# Vigilin and a Three-Helix Minibinder: Reading the Interface Residue by Residue

Target, vigilin: MYMEEFSIDSSVHSRIIGSRGRNVVKIMDMFKVFIRFPRPSDPDPDLVVIQGAEDDVLDAKDHLLNLEEEYLRIKNLNKFLINLK

Starting binder, a 92-residue minibinder: SKLKKEIKKYIKEEFVKKLEKVAKEAKEKVEAGKEDSDDVIDEAINKLASYMGKYLLIEFYAHNLLKNKDKEGLSDEEVIEIVKEKFPELFN

The predicted pose of the binder on its target:
């Protein structure tokens, strides 16, 4: 069983997890992996852990990194739009 | 693989183009002053969220299609066309 630890900006964790965890459950099912986001008590708020078969873990990691990038892009575009007011 | 990476890159680039277009059009409408700025901005924010939802669906659909393309006898070009046809709002 392969495990990878990597950084995902904590500001997007709730969007990746989704309402009642629905989004992250779909991701775990799609890639056949387990994903753990940090708890408030954890020392590194950005540290995400994925466990599963190596190819599946690498695919899921790539997916989460893509989601992070696009959620941060949308966050910045929303700020831009709000500042037009 | 390389095909999977290229298709993901294509989907992402088209997605980003749509997001930037939404923001540009909202800015132009606000500067023109013909519409209520709050309504224009709220509509744009809603469009960005809608496109993000579509991006998630397309990514899942494309992932499944790529896993099965050889079993179904699909060429690389056919995979791209199927994705475009399934999500025309993103790719048109």
């Amino acid at each position: 069983m392969y495990m990878e630890e990597f950084s995902i900006d904590s500001s997007v964790h709730s969007r990746i997890i989704g309402s009642r965890g629905r989004n992250v459950v779909k991701i775990m099912d799609m890639f056949k992996v387990f994903i753990r986001f940090p708890r408030p008590s954890d020392p590194d708020p950005d540290l995400v852990v994925i466990q599963g078969a190596e190819d599946d873990v690498l695919d899921a990691k790539d997916h989460l990194l893509n989601l992070e990038e696009e959620y941060l892009r949308i966050k910045n575009l929303n700020k831009f739009l709000i500042n037009l007011k | 693989s390389k095909l999977k990476k290229e298709i993901k890159k294509y989907i992402k680039e088209e997605f980003v183009k749509k997001l930037e277009k939404v923001a540009k059009e909202a800015k132009e409408k606000v500067e023109a002053g013909k519409e209520d700025s709050d309504d224009v901005i709220d509509e744009a924010i809603n469009k960005l969220a809608s496109y993000m939802g579509k991006y998630l669906l397309i990514e899942f659909y494309a992932h499944n299609l790529l896993k099965n393309k050889d079993k179904e006898g699909l060429s690389d070009e056919e995979v791209i066309e199927i994705v475009k046809e399934k999500f025309p709002e993103l790719f048109n």

What follows calls many things a structure or a binding effect, and all of them are computational predictions, not laboratory measurements.

## Helix 2 along the target's C-terminal helix and around Met30

The first mutant carried Ala44Gln, a replacement on helix 2 of the binder, with the starting design as the baseline. Of the two, the better predicted binder of vigilin was the baseline, by a wide margin. Ala44 had rested against Leu81 of the target, a small nonpolar side chain against a larger one. With Gln44 in its place, the model could no longer settle on a reliable arrangement of the two proteins, so there were no new contacts to read. A plausible reason is that glutamine is both bulkier and more polar than alanine, and so a poorer neighbor for a leucine. The baseline kept Ala44.

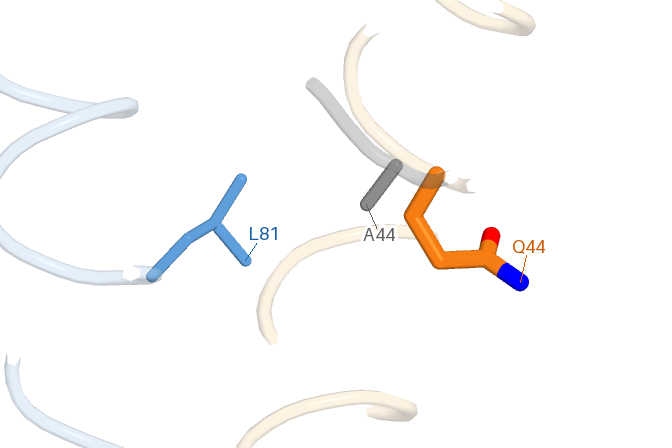
Close-up of Ala44Gln laid onto the earlier design's pose, with the old side chain in gray, the new one in orange and the target's Leu81 in blue. Dashes in these pictures mark polar contacts in a single prediction; the description keeps to bonds found in a majority of the models.

The next mutant, Ile41Val, changed a position one turn earlier on the same helix. Its predicted affinity for the target was improved. In the baseline, Ile41 had lain against Leu81, Leu84 and Lys85 of the target. Val41 kept Leu81 and Lys85 but gave up Leu84. Around it, the binder's Asp42 formed a salt bridge with Lys85, Ile45 reached Ile82, and Leu48 reached Leu81, while Lys12 on helix 1 lost its packing against Glu69. Valine is still nonpolar but slightly smaller, which may have let its neighbors settle closer to the target. Val41 was carried forward into the baseline.

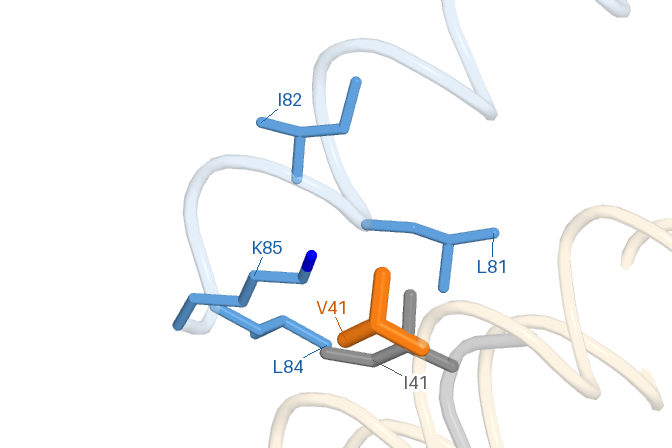
Close-up of Ile41Val, with the target's Leu81, Ile82, Leu84 and Lys85.

Glu59Ala came next, further along helix 2. This replacement was predicted to disfavor complex formation, and strongly. Glu59 had made only a marginal approach to His63 of the target (not to be confused with the binder's own His63), and with Ala59 the model again gave no dependable arrangement of the complex. So slight a contact does not explain so large a loss. The baseline kept Glu59.

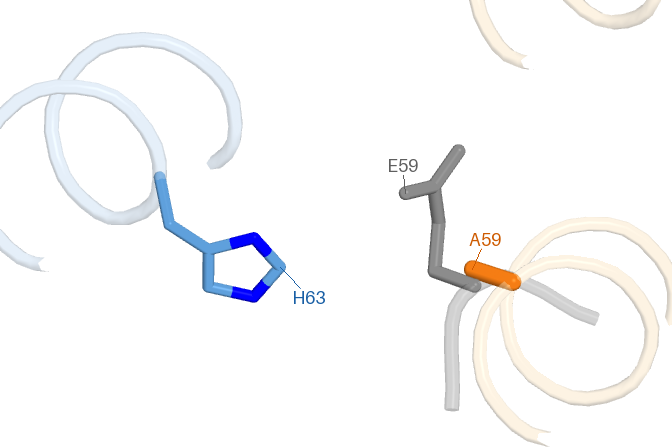
Close-up of Glu59Ala laid onto the earlier design's pose, with the target's His63.

Ser37His altered a residue near the start of helix 2. Relative to the baseline, it greatly weakened the predicted association with the target. Ser37 had sat at the fringe of the interface, just within reach of the target's Lys85. Once histidine replaced it, no trustworthy placement of the binder emerged. The serine contact was too minor to account for this by itself, though the much larger histidine ring may have been hard to accommodate. Ser37 stayed.

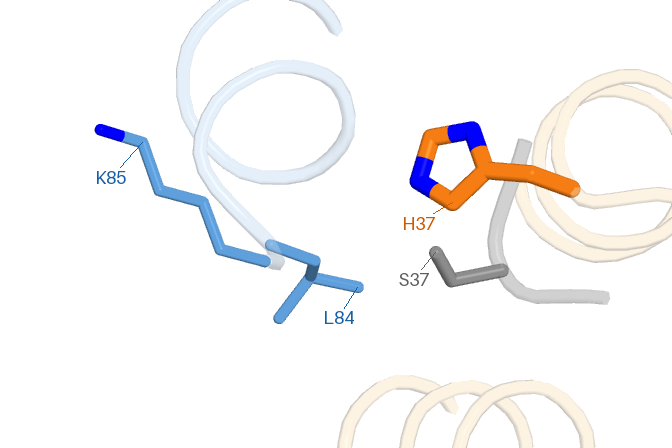
Close-up of Ser37His, with the target's Leu84 and Lys85.

His63Met tested the binder's histidine near the far end of helix 2. The likely effect was that binding got much weaker, according to the prediction. In the baseline, the His63 side chain made a hydrogen bond to the backbone of the target's Met30 and also lay against Met30 and Phe31. The methionine mutant had no reliably modelled complex. Methionine is nonpolar and lacks an aromatic ring, so it probably could not stand in for a residue that had offered both polarity and a flat ring here. The baseline kept His63.

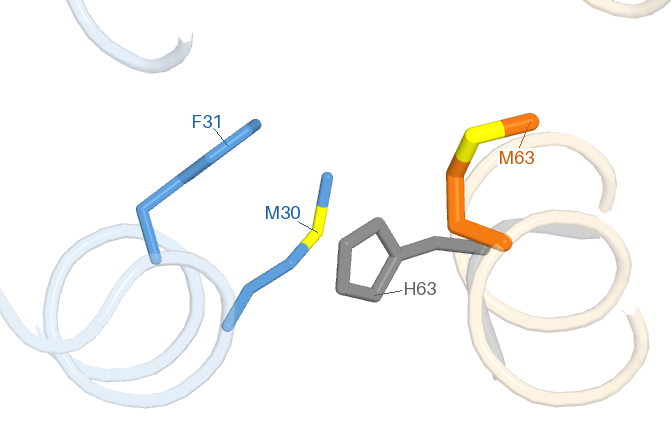
Close-up of His63Met laid onto the earlier design's pose, with the target's Met30 and Phe31.

Phe60Met gave the neighboring contact residue, one turn before His63, the same new side chain. The bottom line was predicted binding essentially unaffected. Phe60 had covered Met30 of the target; Met60 still did, and also touched Lys26. Elsewhere the binder's Leu19 gained contact with Arg73 and Leu56 with Leu67, while His63 lost its hydrogen bond to the Met30 backbone. Both side chains are large and nonpolar, which probably explains why one could replace the other. The result also suggests that the His63 hydrogen bond, taken alone, was not decisive. With no gain to keep, the baseline retained Phe60.

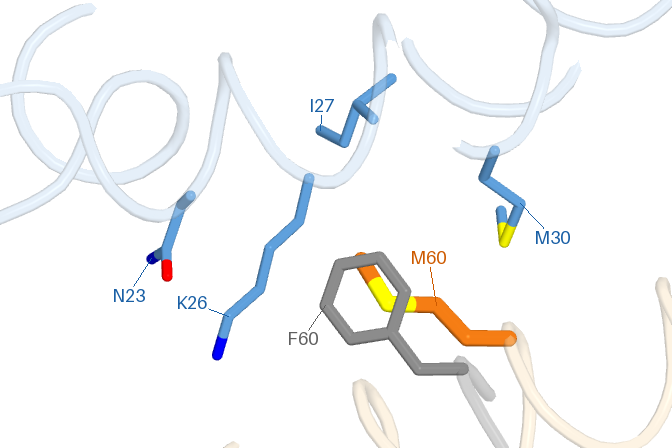
Close-up of Phe60Met, with the target's Asn23, Lys26, Ile27 and Met30.

Ile45Gln returned to the middle of helix 2, beside Ala44. Between the baseline and this mutant, the better predicted binder was the mutant. Ile45 had packed against Asn78, Leu81 and Ile82 of the target, whereas Gln45 held only Leu81. On helix 1, Leu19 picked up Arg73, but Lys12 lost both a hydrogen bond to Asn66 and a salt bridge with Glu70, and Tyr55 on helix 2 lost its own hydrogen bond to Asn66. On a simple tally this mutant should have suffered, so the contacts do not explain its gain. One lesson is that a longer list of contacts need not mean a better predicted binder. Gln45 joined Val41 in the baseline.

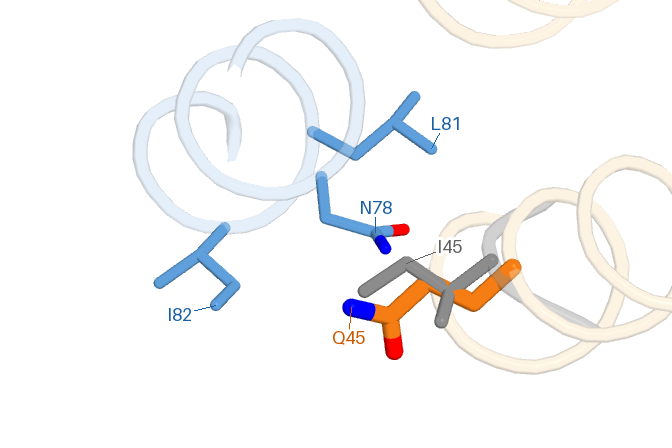
Close-up of Ile45Gln, with the target's Asn78, Leu81 and Ile82.

## The outer side of helix 2 and the third helix

Leu57Lys exchanged a nonpolar residue on helix 2 for a charged one. Predicted affinity for the target was unchanged. Neither Leu57 nor Lys57 held any lasting contact with vigilin, and nothing else at the interface shifted noticeably. A side chain that does not meet the target has little direct way to affect binding, which probably accounts for the result. The baseline kept Leu57.

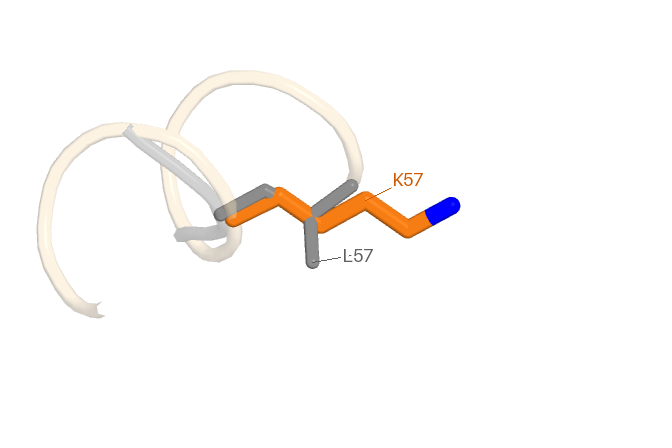
Close-up of Leu57Lys, where no target residue is close enough to be drawn.

Pro88Asn lay on helix 3, near the binder's C-terminus. It was predicted to leave complex formation unaffected. Like Leu57, Pro88 was out of touch with the target, and Asn88 remained so. The likely explanation is the same: distance from vigilin left the new side chain's polarity with nothing to act on there. Pro88 stayed in the baseline.

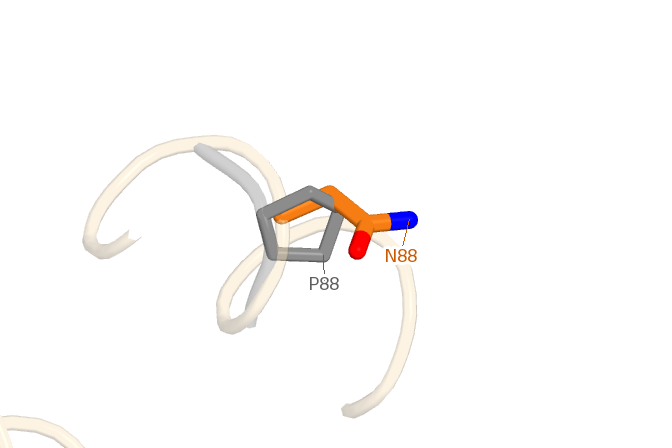
Close-up of Pro88Asn, where no target residue is close enough to be drawn.

## Helix 1, the start of helix 2, and the charged rim

Lys4Phe moved to the beginning of helix 1. Relative to the baseline, it weakened the predicted association with the target. Lys4 had formed a salt bridge with Asp59 of vigilin, while Phe4 found no stable partner. Some contacts appeared elsewhere: Lys12 regained its hydrogen bond to Asn66 and its salt bridge with Glu70, and Tyr55 its hydrogen bond to Asn66. His63, however, lost its hydrogen bond to the Met30 backbone. The simplest inference is that an uncharged ring could not replace a positive charge facing an acidic residue. The baseline kept Lys4.

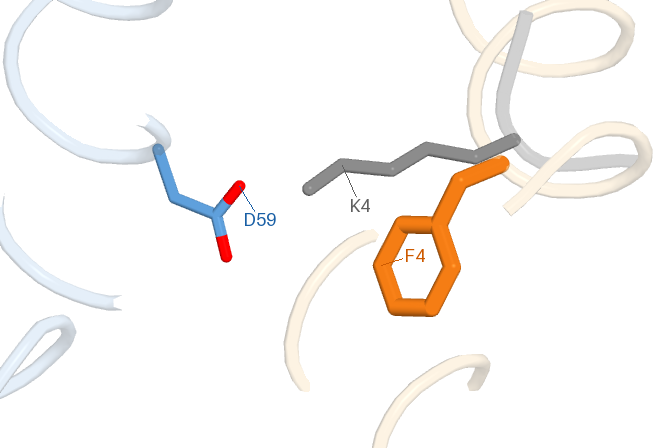
Close-up of Lys4Phe, with the target's Asp59.

Phe15Ala cut back a large aromatic residue in the middle of helix 1. The likely effect was much weaker binding, again as a prediction. Phe15 had lain against Glu70 of the target, and Ala15 no longer reached it. The binder's Leu19 also lost its contacts with Arg73 and Leu77. In partial exchange, Met52 touched Ile74, and Lys12 was no longer crowded against the like-charged Arg73. Alanine is far smaller than phenylalanine, so the lost contact surface probably contributed to the drop. Phe15 was retained.

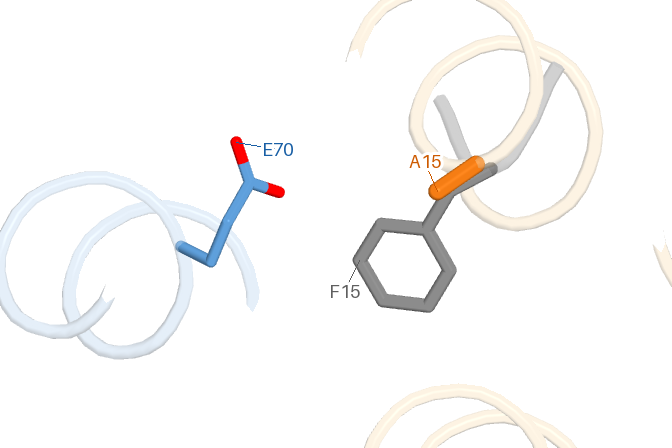
Close-up of Phe15Ala, with the target's Glu70.

Asp38Glu lengthened an acidic side chain near the start of helix 2. The bottom line was no meaningful change in predicted binding. Asp38 had packed against the target's Lys85 and formed a salt bridge with it; Glu38 came only marginally close. Glutamate carries the same negative charge, so some attraction to Lys85 may have survived without a defined salt bridge. Asp38 remained in the baseline.

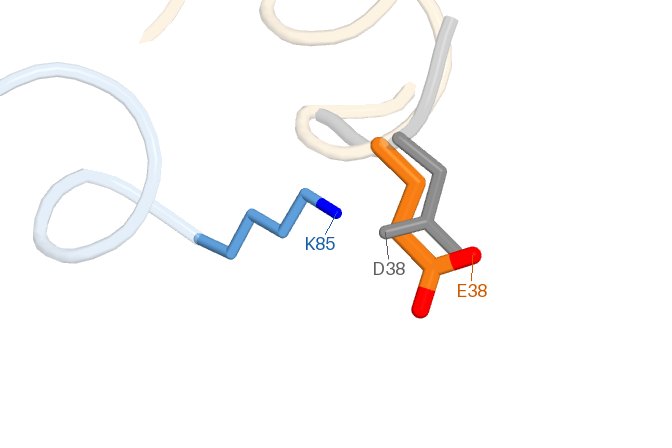
Close-up of Asp38Glu, with the target's Lys85.

Gln45Phe revisited position 45, this time with an aromatic side chain. Of the baseline and this mutant, the baseline was by far the better predicted binder. Gln45 had touched only Leu81, whereas Phe45 spread over Asn78, Leu81 and Ile82. Lys12 also gained packing and a salt bridge with Glu70 and a hydrogen bond to Asn66, while Leu19 lost Arg73. The mutant therefore had more contacts and a much poorer prediction. The bulk of the ring may have been too much for this site, although the contacts themselves do not show it. Gln45 stayed.

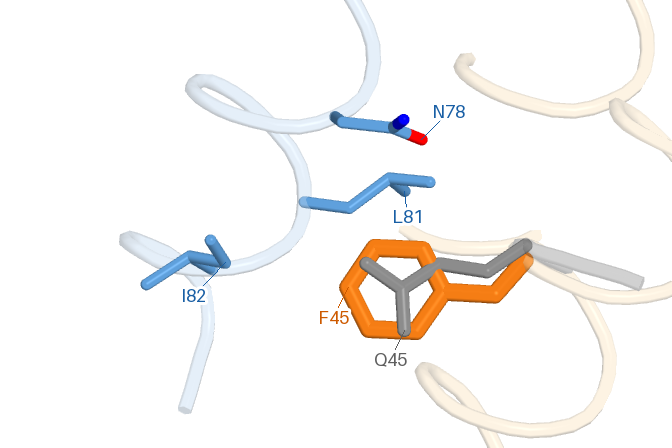
Close-up of Gln45Phe, with the target's Asn78, Leu81 and Ile82.

Phe15Tyr kept the aromatic ring at position 15 but added a hydroxyl group. Predicted affinity for the target was reduced. Tyr15 still lay against Glu70 and gained a hydrogen bond to it. Lys12 regained its links to Asn66 and Glu70, and Met52 reached Ile74. Against that, Lys4 lost its salt bridge with Asp59, and His63 lost both its hydrogen bond to the Met30 backbone and its packing against Met30. The local gain evidently did not make up for the rest, and those distant losses may be part of the reason. Phe15 was kept.

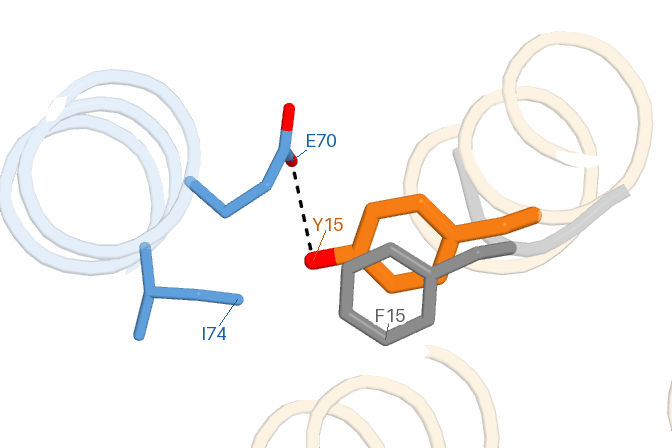
Close-up of Phe15Tyr, with the target's Glu70 and Ile74.

Val30Glu placed a negative charge near the end of helix 1. It was predicted to disfavor complex formation. Both Val30 and Glu30 lay against Leu84 of the target, so the contact survived but its chemistry changed. Lys12 gained a salt bridge with Glu70, Asp38 lost its packing against Lys85, and His63 lost its hydrogen bond to the Met30 backbone. A charged group is a poor match for a leucine side chain, which probably accounts for at least some of the loss. The baseline kept Val30.

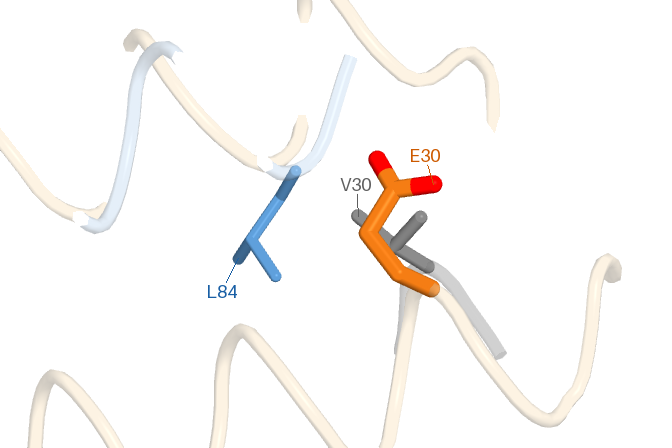
Close-up of Val30Glu, with the target's Leu84.

Ser37Gly returned to position 37 with the smallest possible residue. Relative to the baseline, it did not alter the predicted association with the target. Ser37's marginal approach to Lys85 disappeared with Gly37, apparently at no cost. Alongside the histidine result, this suggests that the serine contact mattered little and that small residues are tolerated here. The baseline stayed as it was.

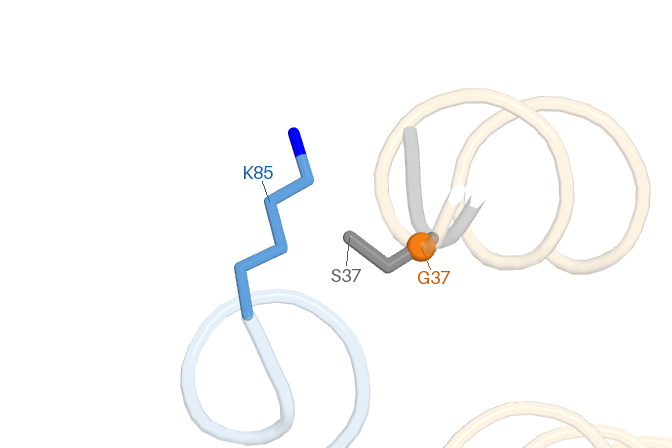
Close-up of Ser37Gly, with the target's Lys85.

## The assembled interface

The best design overall was therefore the baseline carrying Ile41Val/Ile45Gln. It was predicted to bind far better than the starting design, and its modelled interface was a confident one. Whether it binds in reality is unknown.

Final binder: SKLKKEIKKYIKEEFVKKLEKVAKEAKEKVEAGKEDSDDVVDEAQNKLASYMGKYLLIEFYAHNLLKNKDKEGLSDEEVIEIVKEKFPELFN

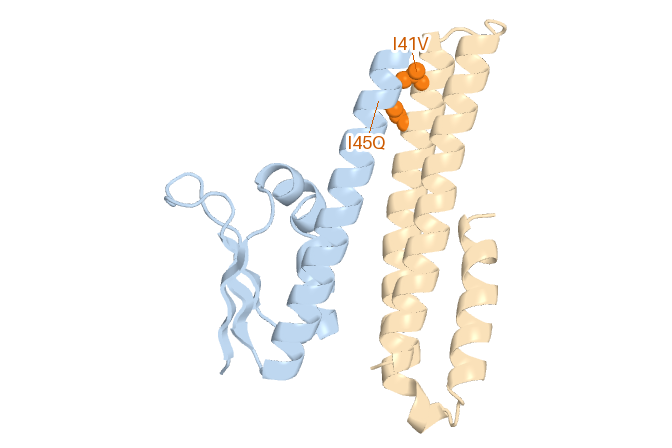
The whole final complex, with the target in pale blue, the binder in pale orange and the side chains that differ from the start shown as orange spheres.

## What vigilin wants from a binder

The predictions favor two binder helices with a nonpolar center and charges matched to the target at the edges. On helix 2, position 44 favored small, nonpolar alanine over glutamine against Leu81, and position 41 favored valine over the slightly larger isoleucine. Position 45 favored glutamine, then isoleucine, with phenylalanine far behind, even though glutamine made the fewest contacts. Near Met30, position 60 accepted either phenylalanine or methionine, whereas position 63 favored histidine over methionine.

On helix 1, position 15 favored phenylalanine: alanine was much worse and tyrosine was also worse, despite its extra hydrogen bond. Position 30 favored nonpolar valine over glutamate beside Leu84. Position 4 favored lysine, opposite Asp59. Lys8 and Lys12 faced acidic target residues in a similar way, while Leu19 and Leu48 covered nonpolar ones, but none of these four was replaced, so their importance is inferred from contacts alone.

At the rim, position 38 tolerated either acidic residue near Lys85. Position 37 tolerated serine or glycine but not histidine. Glu59 is best left alone, although its contacts do not explain why. The single replacements at positions 57 and 88, away from the target, made no predicted difference.

What the predictions advise against is bulk at position 45, a charge against Leu84, the loss of the positive charge facing Asp59, and judging a replacement by its number of contacts.